A binder to this site on a rhodanese domain-containing protein from Deinococcus must cover exposed nonpolar surface while accommodating the charges around it. The target's L55 and Y59 lie on a helix that also carries D54, R58, R61 and D63, with E30, D31 and R69 nearby. Burying the nonpolar groups is generally favorable, but stripping water from their charged neighbors is costly unless the binder supplies new partners.

Target sequence: MPTVIDLRRPEERERAPLPGSVALTLEEIEDGAHGLRPEQGPFTVICTLGTRADLAARYLRADGLDARRGSPD

Starting binder: MLKEVIEYLSKLLDKLIAEDRKFRRSSEGYIEEDEEFMEEIGNKMLDIVKDDEENKRRIEEIYNEVASTTEYIFMFLSDLINKLEKLLREEESQ

Folding the sequences together gives this model.
């Protein structure tokens, strides 16, 4: 099962918790301050609208991680 | 044809992100290219599907929709990709 990276705001995460997910911001991922390691992968990135998740996944792949945007269906 | 447009946009976005990662803070003078760069992207998308008038209309509609609401070039590219991927999925389910 992929590790879920949750980019949603704290209030959204509280309303719809995803147990076991890793909460990060797009800024943390852009800066390379995410701390993720390849053995934790593969990663699925989610956000509210999908666009930020796509960007984050691309940054993570640039760091050599197996990451993709969470599929809307 | 739509696959080729998606591939173009994805390669461009990946390239820009790789450059941003490489030049981090110094890339803060990055492409905040407004209308001129976005127009170049739109023209390239249309050039890729030049012989397919139906796809040209679809691209123009999607481009105009995204361009009217997006000022950040990375988000502009990602939104284009997402909308085109949705359209391609709909086509493939026919």
């Amino acid at each position: 099962m992929p590790t879920v990276i949750d980019l949603r705001r704290p209030e959204e995460r509280e309303r719809a918790p995803l147990p076991g997910s890793v909460a990060l911001t797009l800024e943390e991922i852009e800066d390379g301050a995410h701390g993720l390691r390849p053995e934790q992968g593969p990663f699925t990135v989610i956000c509210t609208l999908g666009t930020r998740a796509d960007l984050a996944a691309r940054y993570l792949r640039a760091d050599g991680l197996d990451a993709r945007r969470g599929s809307p269906d | 044809m739509l696959k080729e447009v998606i591939e173009y946009l994805s390669k461009l976005l990946d390239k820009l992100i790789a450059e941003d990662r490489k030049f981090r803070r110094s890339s803060e003078g990055y492409i905040e290219e407004d209308e001129e760069f976005m127009e170049e992207i739109g023209n390239k998308m249309l050039d890729i599907v030049k012989d397919d008038e139906e796809n040209k209309r679809r691209i123009e509609e999607i481009y105009n929709e995204v361009a009217s609401t997006t000022e950040y070039i990375f988000m502009f590219l990602s939104d284009l990709i997402n909308k085109l991927e949705k359209l391609l999925r709909e086509e493939e389910s026919q």

The starting design meets the site with helices 1 and 5. From helix 1, S10, L13, D14 and I17 surround target R58, while D20 and R21 reach target Y59 and D63, respectively. From helix 5, F74, M75 and S78 cover target L55, D79 hydrogen-bonds to target T51, and N82 and E85 engage target R69. Nothing here has been tested at the bench, and all structures and changes in binding are computed. Each mutant carries substitutions in the binder and is compared with the current lead, initially the starting design.

The S10K+R24Q mutant is predicted to bind worse. In the starting design, S10 on helix 1 hydrogen-bonds to target R58, and loop residue R24 grazes target D31. The mutant cannot be placed reliably on the target, so its contacts are unknown, although a lysine beside R58 would plausibly be repelled.

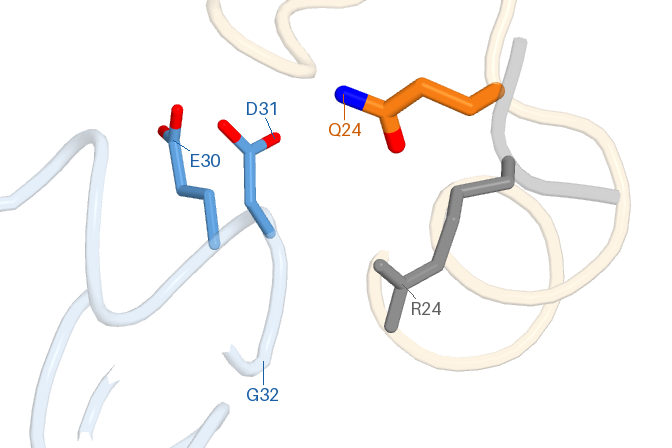
R24Q near target E30, D31 and G32, with the mutant laid onto the earlier design's pose (old side chain gray, new side chain orange, target residues blue). In every panel, a dashed line is a polar contact in that particular model; the text counts only contacts that most of the models share.

With I17V+E60D, predicted affinity rises. Valine on helix 1 preserves the isoleucine's packing against target R58 and Y59 with less bulk, while position 60 on helix 4 has no stable target contact in either form. Binder N82 also gains a hydrogen bond to target T51. The contacts do not establish which substitution matters, and both pass into the current lead.

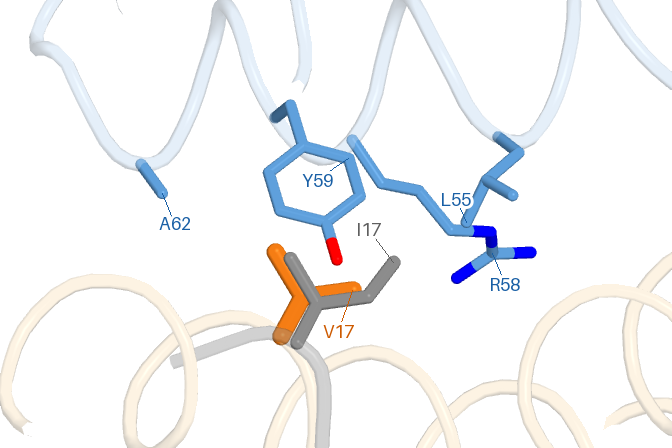
I17V beside target L55, R58, Y59 and A62.

E35D+N82V is predicted to bind far better and becomes the current lead. On helix 5, N82 gives up hydrogen bonds to target T51 and R69, and valine instead packs against target D54 and R69. A compact nonpolar group may cover the carbon portions of these side chains without the desolvation cost of an amide. Position 35 on helix 3 remains out of contact, but its contribution cannot be separated.

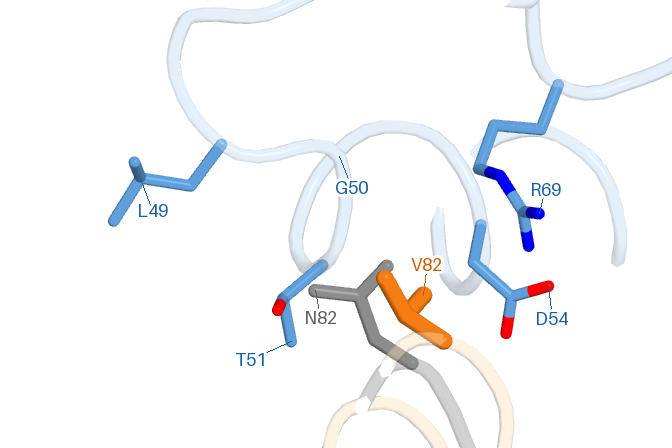
N82V among target L49, G50, T51, D54 and R69.

Predicted affinity falls sharply for D79S+V82E, both on helix 5. D79 hydrogen-bonds to and packs against target T51, which serine scarcely reaches. Glutamate at 82 exchanges the valine's packing for glancing contacts with target L49, T51 and R69. It forms no salt bridge to R69, and proximity to target D54 may disfavor its charge.

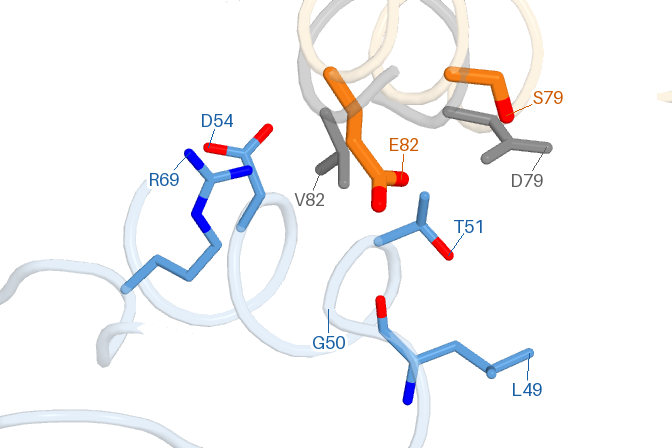
V82E and D79S near target T51, D54 and R69.

The helix 5 pair F74Y+V82F is predicted to be deleterious. Tyrosine at 74 retains the phenylalanine's contact with target L55 but loses that with Y59. The ring at 82 rests on target L49 and T51 instead of D54 and R69, suggesting that it does not fit the valine's niche. New salt bridges from binder R24 and R25 to target D31 and D63 do not compensate.

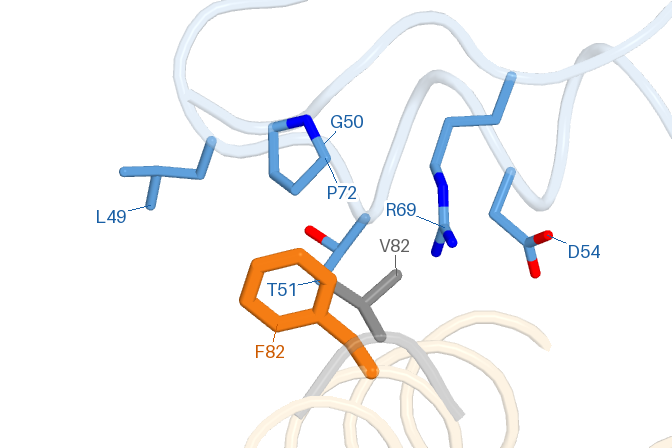
V82F with target L49, T51, D54 and R69.

For D14S+Y72V, the model predicts much weaker binding. In the current lead, D14 on helix 1 forms salt bridges with target R58 and R61, whereas serine offers only a hydrogen bond to R58. Loop residue Y72 touches the target lightly, and valine makes no lasting contact. Lost charge pairing is the likelier cause, though binder L13 also leaves target L55.

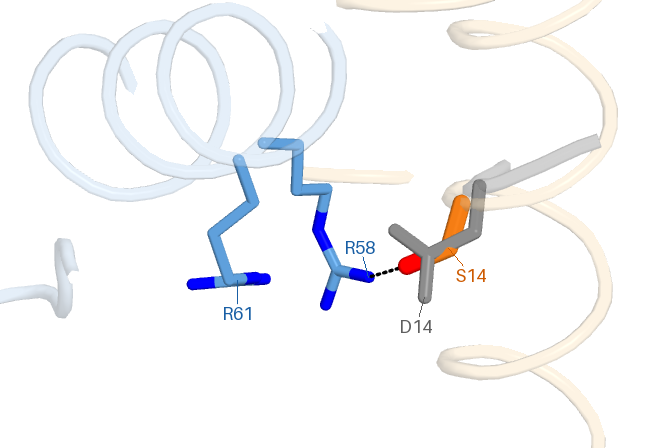
D14S facing target R58 and R61.

D79S+I81A, on helix 5, is predicted to bind worse. Serine again forfeits the hydrogen bond to target T51, and alanine removes the isoleucine's marginal contacts with target D54 and R58. Binder L13 and F74 also lose packing on target L55 and Y59, respectively, so the shortened side chains may loosen the wider interface.

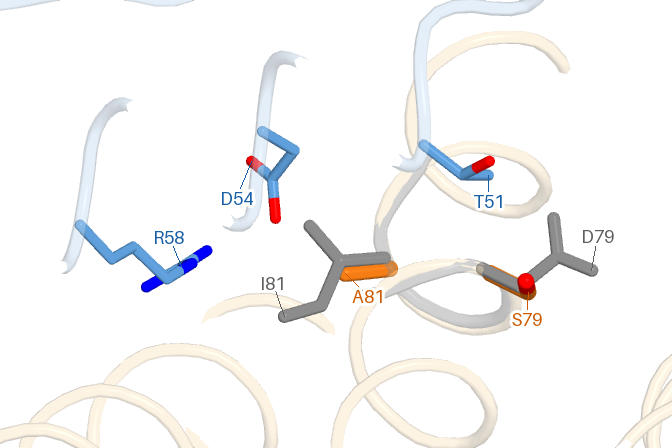
D79S and I81A with target T51, D54 and R58.

A large drop in predicted affinity accompanies V17L+D79I. Leucine at 17 extends the valine's contacts to target L55, but binder L13 loses its hold on that same residue, which may reflect crowding along helix 1. Isoleucine at 79 still packs against target T51 but cannot hydrogen-bond to it. Added nonpolar surface is evidently not sufficient here.

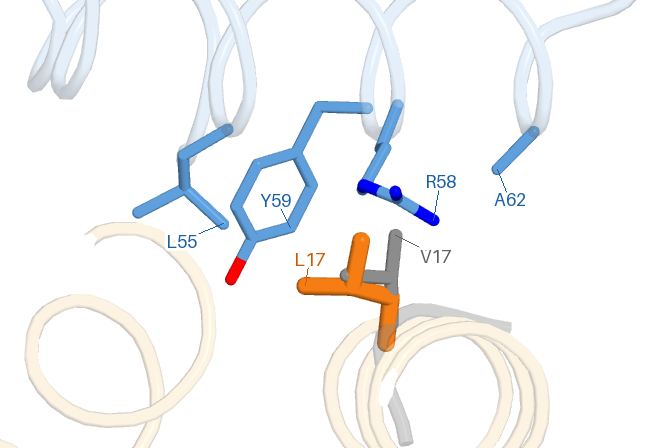
V17L against target L55, R58, Y59 and A62.

L13F+R21Q+M75F is predicted to be strongly deleterious. On helix 1, R21 hydrogen-bonds to the backbone of target I29 and E30, lies against Y59 and forms a salt bridge with D63. Glutamine bonds to D63 and the Y59 backbone, but lacks the charge and no longer reaches I29 or E30. F13 keeps the leucine's partners, while F75 shifts from target T51 and R52 to L26 and L55. The arginine's network is the most conspicuous loss, but the larger rings may contribute.

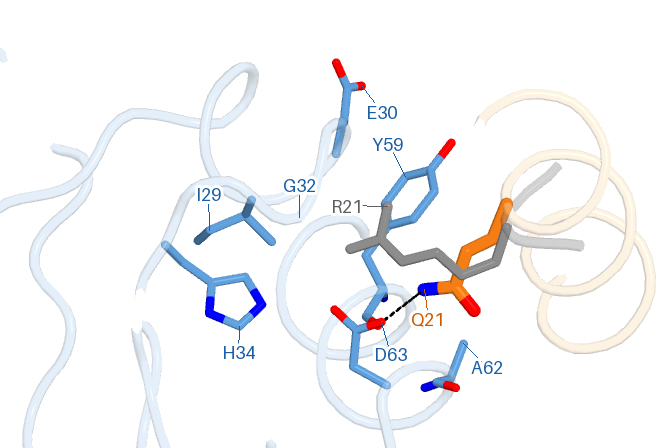
R21Q near target I29, E30, Y59, A62 and D63.

The mutant R21K+S78R is predicted to bind far worse. No trustworthy complex emerges, so any explanation rests on the current lead. Lysine keeps the charge of R21 but lacks its broad hydrogen-bonding guanidinium group. S78 on helix 5 sits against target D54 and bonds to the T51 backbone, where an arginine may find too little room.

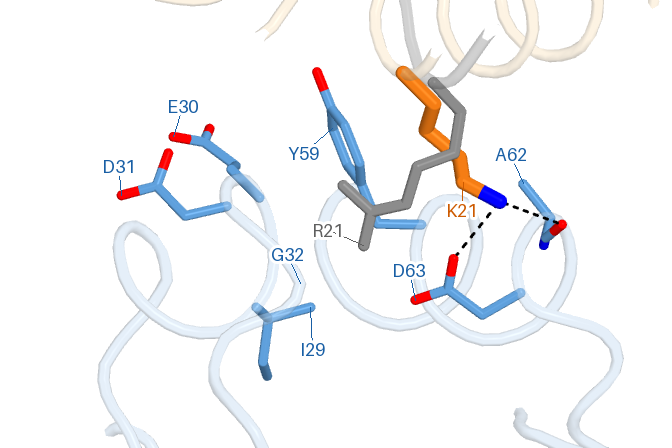
R21K with target I29, E30, Y59 and D63.

With S10Y+D14E+S78N, predicted affinity drops steeply. The binding mode is too uncertain to assign new contacts. Each substitution enlarges a short polar residue that meets the target directly, S10 and D14 at target R58 and S78 at target T51 and D54. These positions may require close approach as well as suitable polarity.

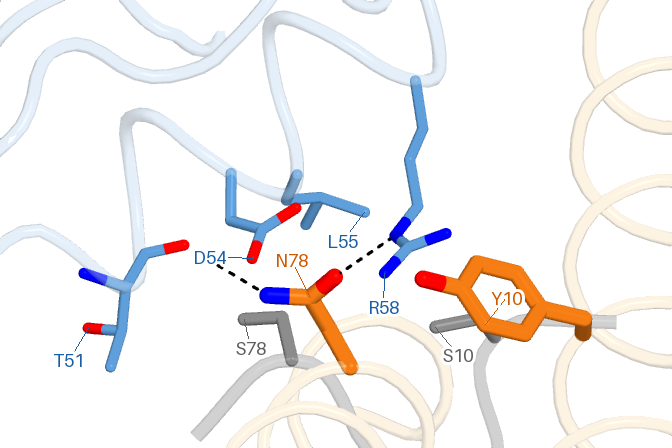
S78N and S10Y near target T51, D54, L55 and R58.

M75Q+D79Q lowers predicted affinity. Methionine on helix 5 packs against target T51 and R52, whereas the more polar glutamine finds no stable partner. Q79 stays against T51 without the aspartate's hydrogen bond. A new salt bridge between binder R89 and target D73 appears insufficient to offset these losses.

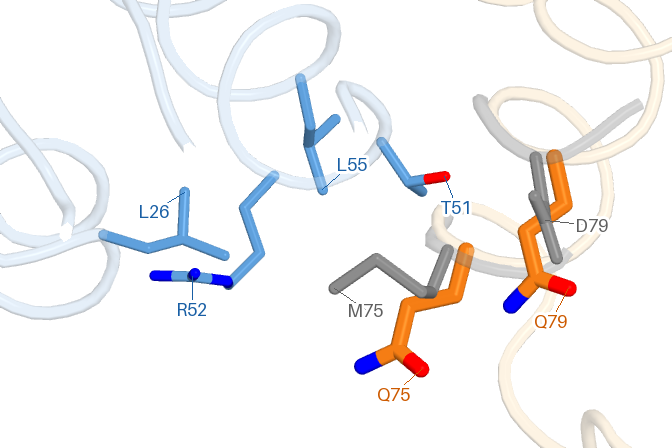
M75Q and D79Q with target L26, T51, R52 and L55.

The helix 5 combination M75D+S78L+V82N is predicted to bind much worse. Aspartate at 75 loses the methionine's contacts, leucine at 78 packs on target D54 and L55 but gives up the bond to the T51 backbone, and asparagine at 82 touches only T51. Binder L13 and F74 both leave target L55, and D79 loses its hydrogen bond, suggesting a broadly disturbed fit.

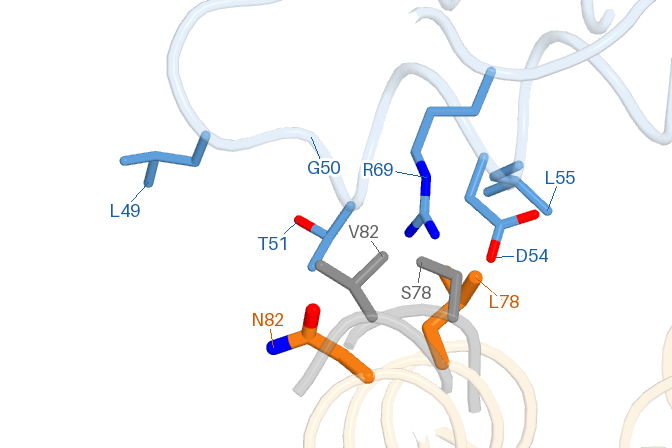
S78L and V82N near target T51, D54, L55 and R69.

F74R+M75L is predicted to be roughly neutral and is not retained. Arginine at 74 still packs on target L55 and replaces the ring's contact with Y59 by a hydrogen bond. Leucine at 75 moves from target T51 and R52 onto L55. Both substitutions may be tolerated, or their effects may cancel.

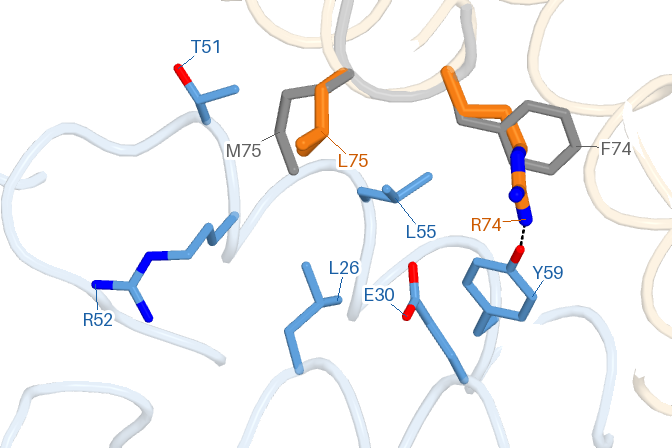
M75L and F74R with target T51, R52, L55 and Y59.

For D14W+M75Y+I81A, predicted binding is far weaker. The model gives no dependable pose. Tryptophan necessarily removes the charge that D14 presents to target R58 and R61, tyrosine adds a bulky ring where M75 meets target T51 and R52, and alanine trims a peripheral contact. Their individual effects remain unresolved.

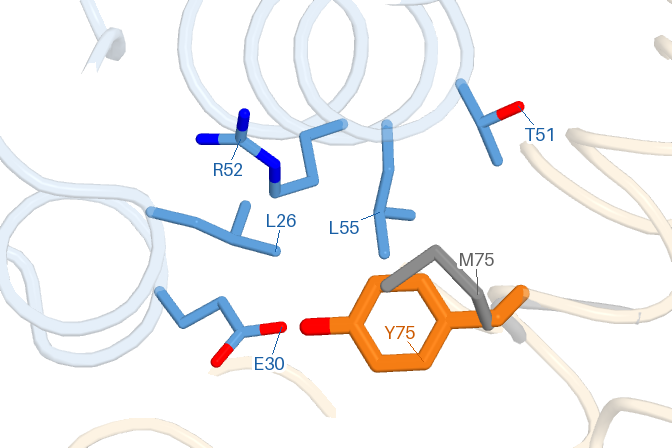
M75Y near target L26, T51, R52 and L55, with the mutant laid onto the earlier design's pose.

L13V+Y72T is predicted to be deleterious. Leucine on helix 1 spans target L55 and R58, but the shorter valine reaches only R58, probably leaving L55 less well covered. Threonine drops the light contacts of Y72, binder S78 loses its bond to the target T51 backbone, and binder E71 approaches the like charge of target E30.

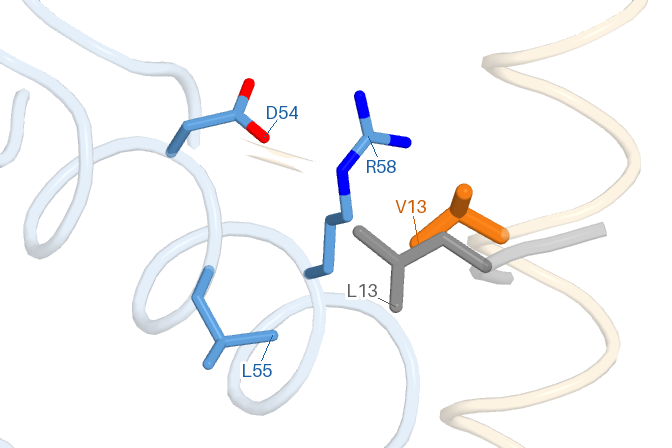
L13V beside target D54, L55 and R58.

Predicted affinity rises with E4D+G29S+M75L, which becomes the current lead. Leucine at 75 again trades target T51 and R52 for L55, a good nonpolar match, this time with F74 intact. Binder positions 4 and 29, on helices 1 and 2, have no stable target contact before or after. The leucine offers the most direct explanation, although serine in place of glycine could also stabilize helix 2.

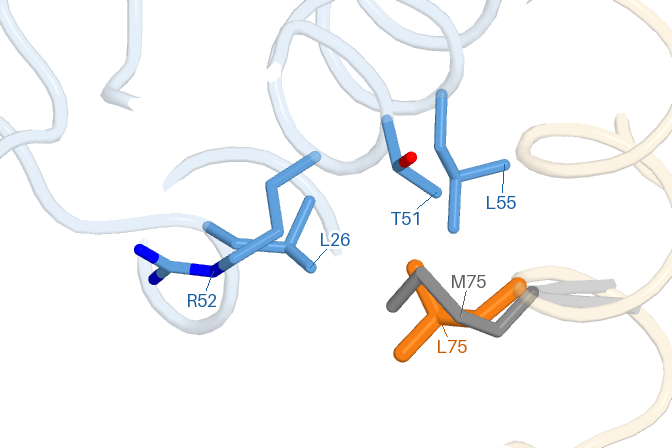
M75L with target L26, T51, R52 and L55.

S10W+R89H is predicted to bind far worse. Tryptophan keeps the backbone hydrogen bond to target R58 but replaces the serine's side-chain bond with packing on R58 and R61. Binder L13 loses target L55 and V82 loses target D54, suggesting that the ring displaces the binder. Histidine on helix 5 removes the like-charge contact between binder R89 and target R69, without rescuing the mutant.

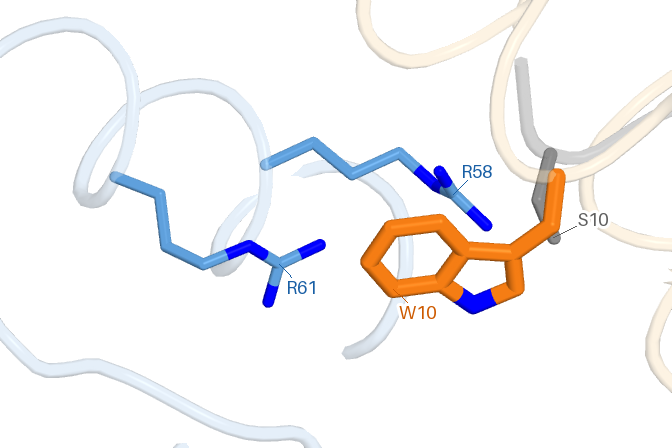
S10W against target R58 and R61.

With E28A+F37Q+E85Q, predicted affinity falls markedly. Glutamine at 85 on helix 5 reduces a salt bridge with target R69 to a hydrogen bond, and binder L13 loses target L55. Positions 28 and 37, on helices 2 and 3, make no stable target contact, though removing a phenylalanine could weaken the binder's own fold. The loss therefore cannot be assigned to E85Q alone.

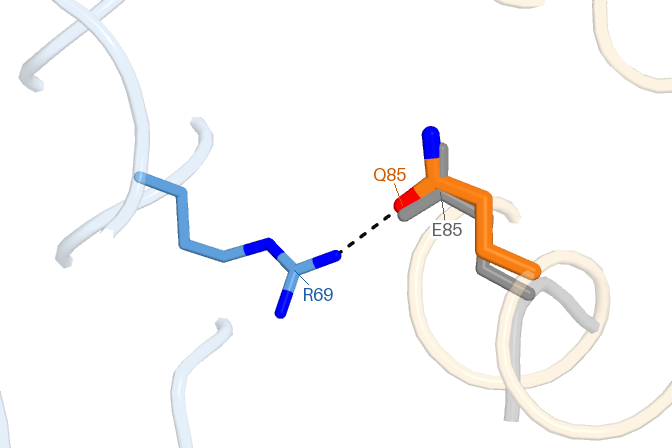
E85Q facing target R69.

The best design overall carries E4D+I17V+G29S+E35D+E60D+M75L+N82V. It has a confidently modelled interface and is predicted to bind far better than the starting design.

Final binder: MLKDVIEYLSKLLDKLVAEDRKFRRSSESYIEEDDEFMEEIGNKMLDIVKDDEENKRRIDEIYNEVASTTEYIFLFLSDLIVKLEKLLREEESQ

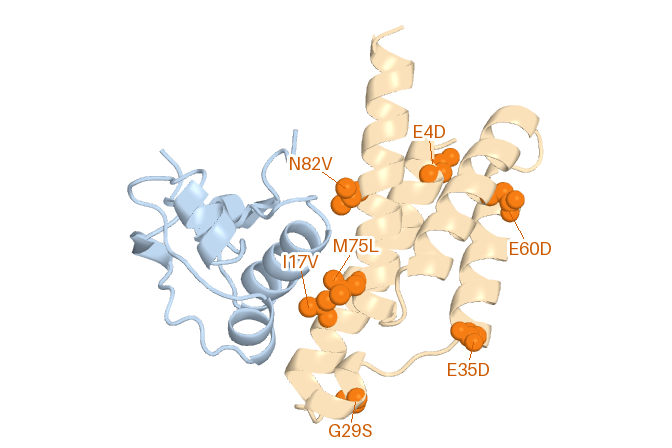
The final complex, with the target pale blue, the binder pale orange and side chains that differ from the start as orange spheres.

Although every substitution is assessed alongside others, the predictions favor a consistent pattern. Target L55 and Y59 are best covered by closely fitted nonpolar side chains, with leucine at binder positions 13 and 75, valine at 17 and phenylalanine at 74, where arginine may be tolerated. A compact valine at 82 suits the surface formed by target D54 and R69. Around this core, the predictions favor small serines at 10 and 78, D14 paired with target R58, D20 bonded to target Y59, R21 bridging target D63 and the I29 and E30 backbone, D79 bonded to target T51, and E85 paired with target R69. They disfavor added bulk at 10, 14 and 78, aromatic or polar replacements at 75 and 82, and removal of the established charge pairs. Extra peripheral salt bridges appear to be a poor exchange for packing on target L55.